The starting design is a nanobody (VHH) that sits against a largely acidic face of the zinc-dependent sulfurtransferase SufU. Every structure and binding outcome here is a computer prediction, not a measurement.

Target sequence: MDLSDIYTELIMEHNSSSRNKRHIDRPNMVLKGRNPSCGDEIEIELKVEDNVVKDAAFTGVGCAISQASTSMMIDLIKEKPVSEVEDLINTFLGMIKREITDDEKLEVLDEAAALKNISNMPARVKCAVLSWHTLDDGLKDKE

Starting nanobody, numbered sequentially along the chain: EVQLVESGGGVVQPGGSLRLSCVASRIKSKLLSMAWYRQTPGNQRDWLATIRRDGSAYYADSVKGRFTVSRDNAKNTVYLQMNSLRPEDTALYYCRDLVRGYWGQGTLVTVSS

Predicted starting complex, target first:
């Protein structure tokens, strides 16, 4: 099985869709992330109410991997409590660092688990993690 | 290694309905995101619908409103309910494990009078 084919199709689907690349109505958190190495600049808008991410979306520019990873993250975090979102971020980053390798633990990432093998492409790791770090930093600043 | 087997294809008149099934076997963990595709001769496989681990679903514009994807995790099965079928829906239909990349062998749907 060629894992690059799976990867490419998911990346293409997320990049061709505008469902997560938009502005939301009345966001109460706006988080900016930048990766100077490859020119990625993303902005994540959130509506967080009662410690639940009610809505989320992103805008910006970047490589195909950073855009798709951000879109996958948006799909995963909507309608989730902030504590669960923090756990998802730690799981994703742990996966990319090869600190979490157990497939059962990675099931919670769903589509984003398909990015597991990006750790074999060091030049792409910063692209894949940009939005996740951006969200992590933003959520920790509210604590 | 995961095996995916589609079934439920057949011949149906325009306006008719079919329900396709995709049974997954040899899974050590739960089903994750699953998708349906179709292919006509001489063309690439076209994505139709995805159903995520949490049961949420999204669709290609060409089938939105006519096709519904659903899942039964107890049976390791994903379904595609196809309504209001048209001759252009004639194709070989595949399910796919989006995270692990496995394809089924396909089931043929023919819509003709």

In CDR1, S29, K30 and L32 meet the target's E107, while S33 hydrogen-bonds to D110. In CDR2, R52 pairs with the target's D75, R53 lies against E107 and D110, and Y58 hydrogen-bonds to E13 and E111 beside R19. In CDR3, R96 pairs with the target's E9, and L98 rests on L10. Each trial makes one swap in the binder and is compared with the best design so far.

Trial 1 introduces Y58→F, and predicted binding weakens. Phenylalanine lacks the hydroxyl that bonds to the target's E13 and E111, so a bare ring may suit these acids poorly. The variant has no reliable pose to confirm that, and the swap is dropped.

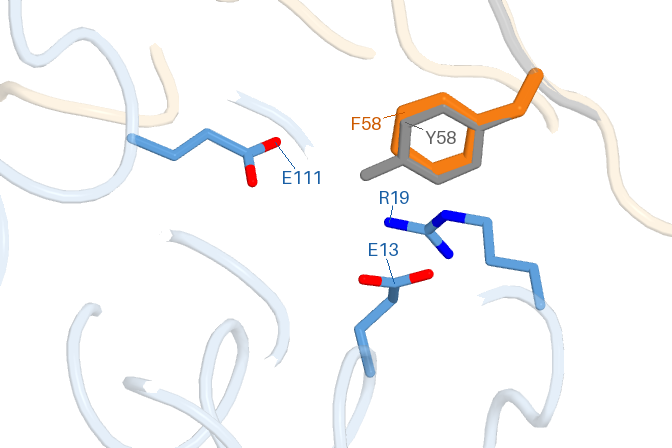
Y58→F overlaid on the earlier design's pose near target E13, R19 and E111, with the old side chain gray, the new one orange and target residues blue. Only one of the repeated predictions is pictured each time, with dashes for its possible hydrogen bonds; the text follows the consensus of the predictions, so the two can differ.

In trial 2, the R100→K variant is modelled to bind as favorably as the best design so far. This CDR3 arginine only grazes the target's M1 and I6. Lysine finds a salt bridge with the target's D103 but also nears its positive K116, which may cancel the benefit. R100 stays.

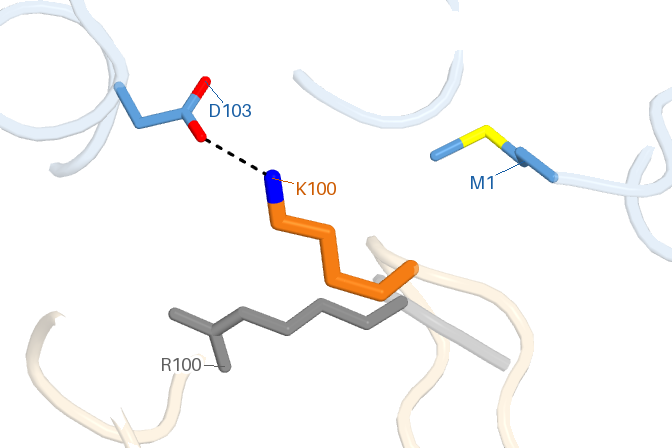
R100→K with target M1 and D103.

Trial 3 tries L32→V, whose predicted binding parallels that of the best design so far. Both side chains lie against the target's E107, so a smaller aliphatic group seems sufficient. With nothing gained overall, L32 stays.

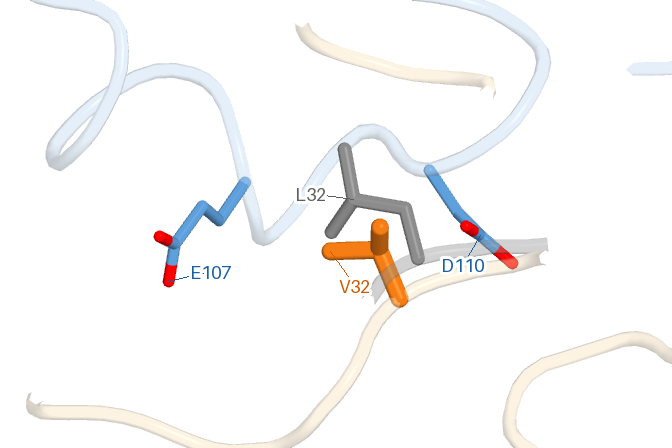
L32→V with target E107 and D110.

With R53→I in trial 4, the target is expected to find the binder an unchanged partner. Isoleucine gives up contact with the target's E107 but still touches D110 and keeps the backbone hydrogen bond to it. That bond needs no particular side chain, which may explain the tolerance. R53 is retained.

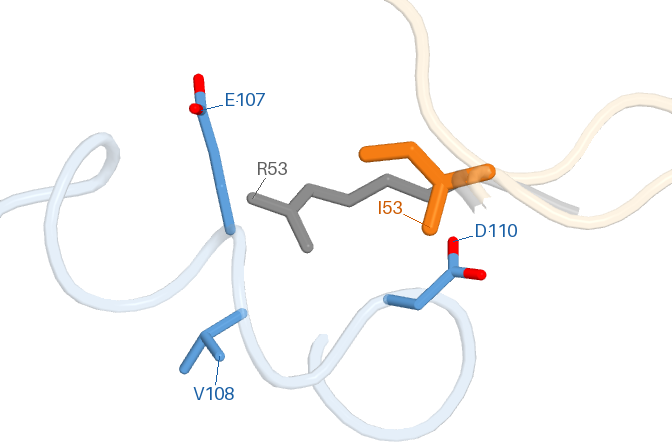
R53→I with target E107, V108 and D110.

Swapping in S56→R in trial 5 leaves a stronger predicted binder. The CDR2 serine has no lasting contact, whereas arginine reaches the backbone of the target's D75 and lies along K78. The binder's R52 also gains a salt bridge with D110. These additions seem to outweigh the nearby positive charges of the target's K78 and K80, and R56 is carried forward.

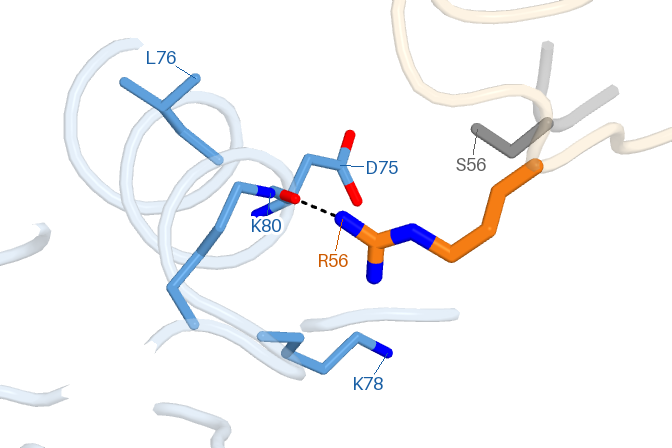
S56→R with target D75, L76, K78 and K80.

When the binder takes on L98→R in trial 6, its predicted engagement is enhanced. Arginine keeps leucine's contact with the target's L10 and adds salt bridges to E13 and E111. The fit makes chemical sense, with a hydrocarbon stem for the leucine and a positive tip for the acids. R98 is kept.

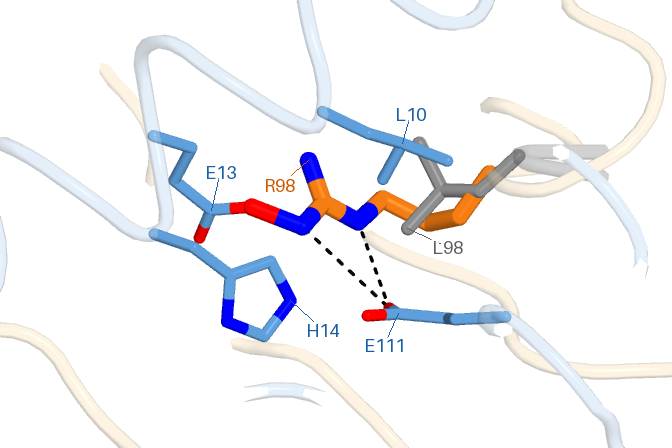
L98→R with target L10, E13, H14 and E111.

Trial 7 introduces S29→K, and predicted binding stays about the same. Serine only brushes the target's E107 in this design, while lysine extends to pair with D103. A salt bridge at the edge of the site may gain little over contact with water, and S29 stays.

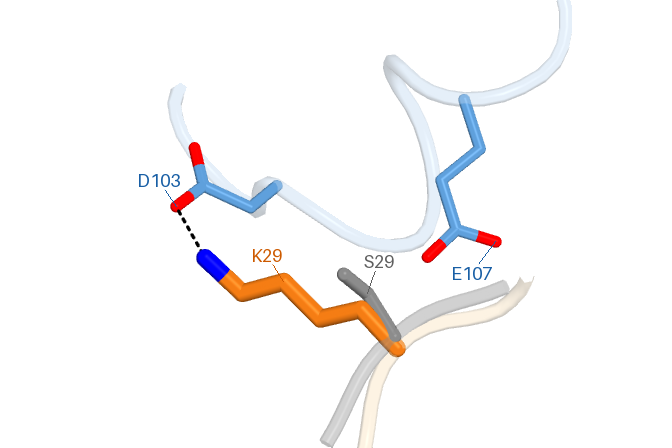
S29→K with target D103 and E107.

In trial 8, the Y58→V variant binds about as favorably as the best design so far in the model. Tyrosine now touches the target's R19 and hydrogen-bonds to D75. Valine keeps only the R19 contact, and the binder's R52 loses its bridge to D110. The ring seems dispensable here, but the swap is not adopted.

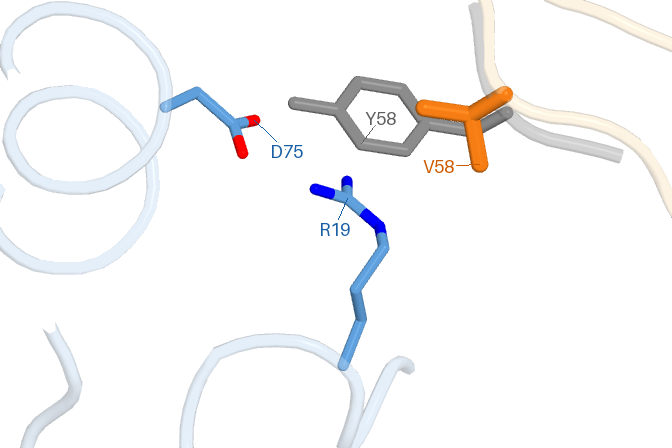
Y58→V with target R19 and D75.

Trial 9 tests R56→D, and its computed binding matches the best design so far. Aspartate loses arginine's hold on the target's D75 and K78, but no longer puts a positive charge near K80. Meanwhile the binder's R52 picks up the D75 backbone and R96 pairs with D5, perhaps compensating. R56 stays, though its charge does not appear essential.

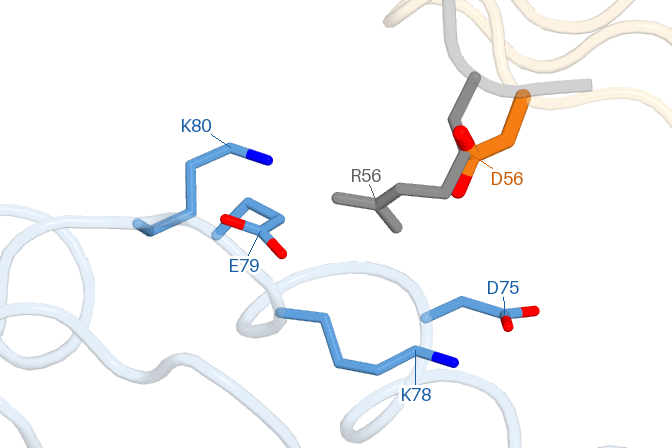
R56→D with target D75, K78, E79 and K80.

With R52→M in trial 10, the target is predicted to find the binder a tighter partner. Methionine still rests on the target's D75 but gives up the salt bridges to D75 and D110, and the binder's Y58 loses its bond to D75. The contacts alone do not explain the gain, though a neutral side chain may cost less to strip of water. M52 is carried forward.

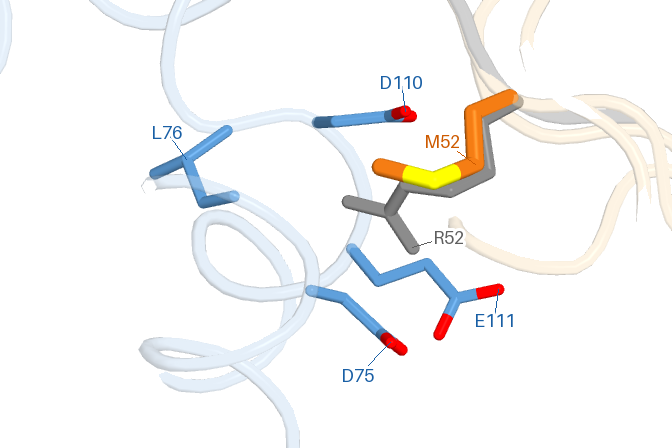
R52→M with target D75, L76, D110 and E111.

Swapping in S29→R in trial 11 leaves an equally good binder by prediction. Serine's hydrogen bond to the target's E107 is traded for packing and a salt bridge at D103. As with lysine, reaching that acid brings no net benefit, so S29 remains.

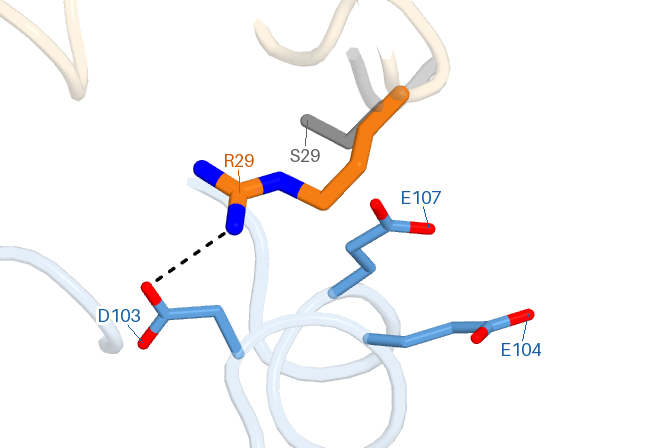
S29→R with target D103, E104 and E107.

In trial 12 the binder, now carrying M52, takes on Y58→V, and its modelled engagement improves. Both residues simply touch the target's R19, while the binder's R56 shifts from K80 toward K78. These changes do not clearly account for the result. One possibility is that tyrosine, having lost its hydrogen bond, is now needless bulk, which would explain why the same swap is neutral in trial 8. V58 is kept.

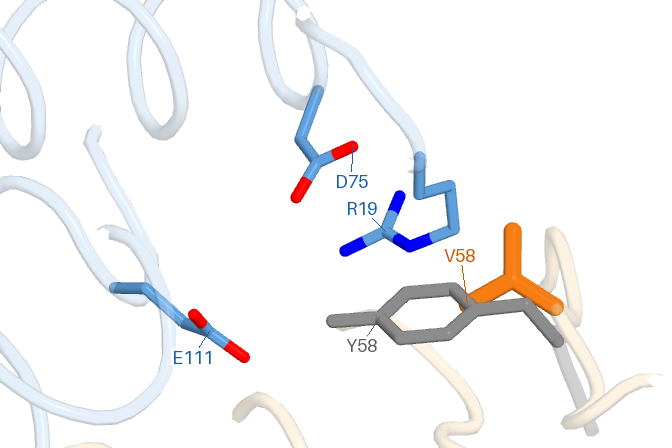
Y58→V with target R19, D75 and E111.

Trial 13 introduces D54→N, and predicted binding weakens. This CDR2 aspartate forms a salt bridge with the target's K80, whereas asparagine merely skims D75. The binder's S33 and R53 also lose hydrogen bonds. Since the two side chains are similar in size, the charge is probably what matters, and D54 stays.

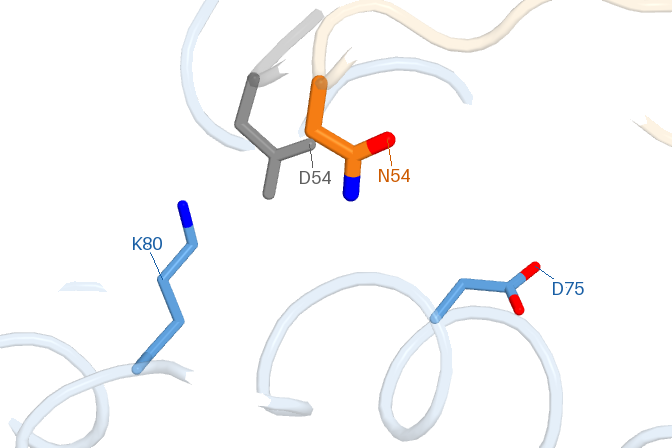
D54→N with target D75 and K80.

In trial 14, the L32→H variant is computed to bind less favorably than the best design so far. Histidine keeps contact with the target's E107 and adds D110, while the binder's R53 gains a bridge to E107 but leaves V108. The cause is unclear, though a polar ring may fit less well than leucine or valine. The swap is dropped.

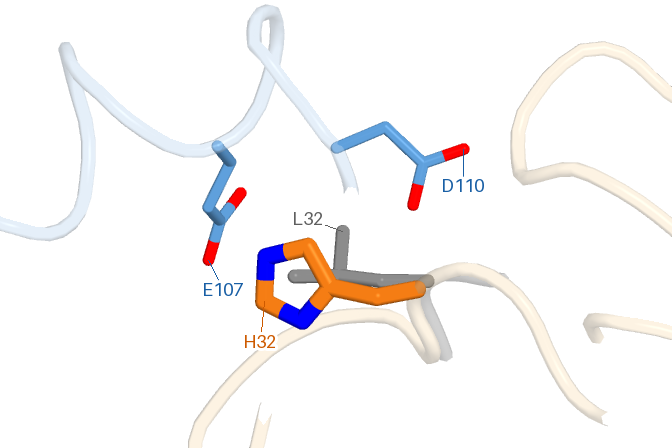
L32→H with target E107 and D110.

Trial 15 tries S33→Y, whose predicted binding falls far below that of the best design so far. Serine nestles against the target's E111 and hydrogen-bonds to both D110 and E111. Tyrosine is probably too large for that space, although no dependable pose emerges to show it. S33 stays.

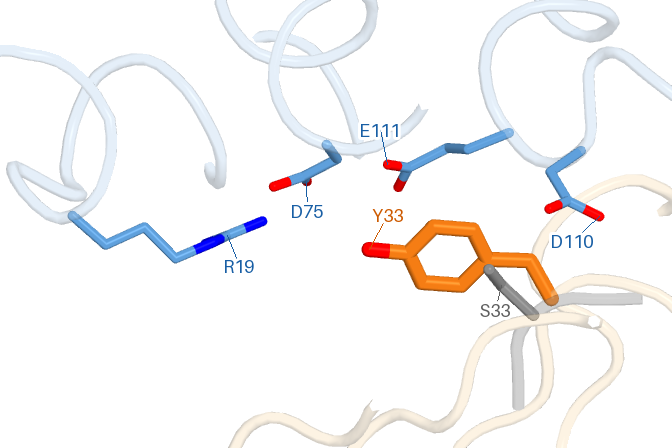
S33→Y with target R19, D75, D110 and E111.

With R98→Y in trial 16, the target is expected to find the binder a much looser partner. Tyrosine still touches the target's L10 and E111, and it hydrogen-bonds to E13, but the salt bridges are gone. Together with the leucine comparison, this suggests that packing cannot replace positive charge here. R98 stays.

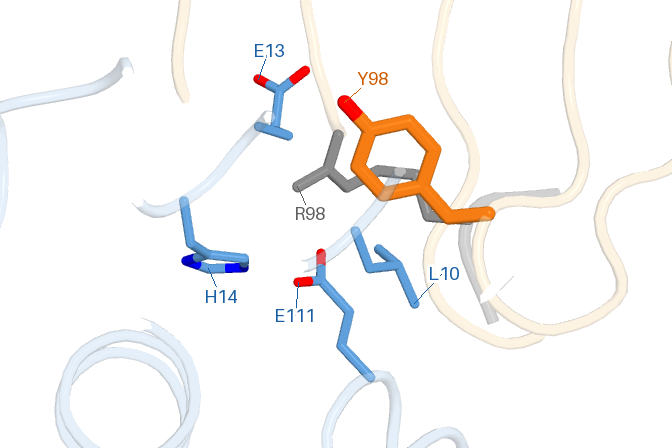
R98→Y with target L10, E13, H14 and E111.

The best design overall carries R52→M/S56→R/Y58→V/L98→R. It has a confidently modelled interface and is predicted to bind far better than the start.

Final sequence: EVQLVESGGGVVQPGGSLRLSCVASRIKSKLLSMAWYRQTPGNQRDWLATIMRDGRAVYADSVKGRFTVSRDNAKNTVYLQMNSLRPEDTALYYCRDRVRGYWGQGTLVTVSS

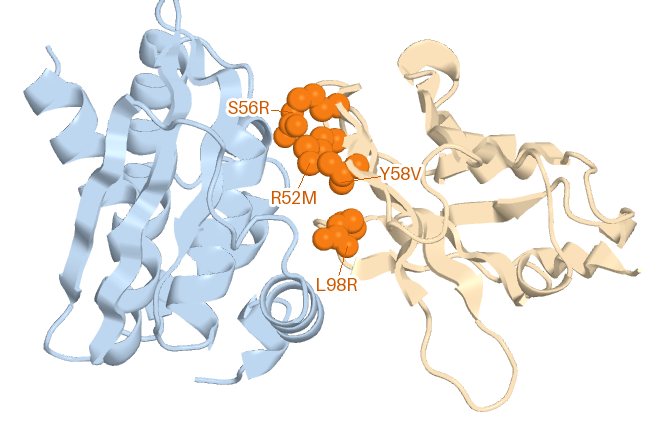
The whole final complex, with the target pale blue, the binder pale orange and the side chains that differ from the start as orange spheres.

For this target, the predictions favor an interface built around three binder positions: arginine at 98 to cover the target's L10 and pair with E13 and E111, a small hydrogen-bonding serine at 33 for D110 and E111, and an acid at 54 facing K80. Around these, they favor methionine at 52 against D75, an aliphatic residue at 32 against E107, and valine at 58 against R19 once M52 is present. Arginine at 56 improves on serine, though aspartate does about as well when tried. Binder positions 29, 53 and 100 tolerate the alternatives tested.

The predictions argue against tyrosine at 33 or 98, histidine at 32, a neutralized 54 and, at least in the starting design, phenylalanine at 58. They also discourage adding positive charge everywhere just because the surface is acidic: it helps at 98, does nothing at 29, and is better removed at 52.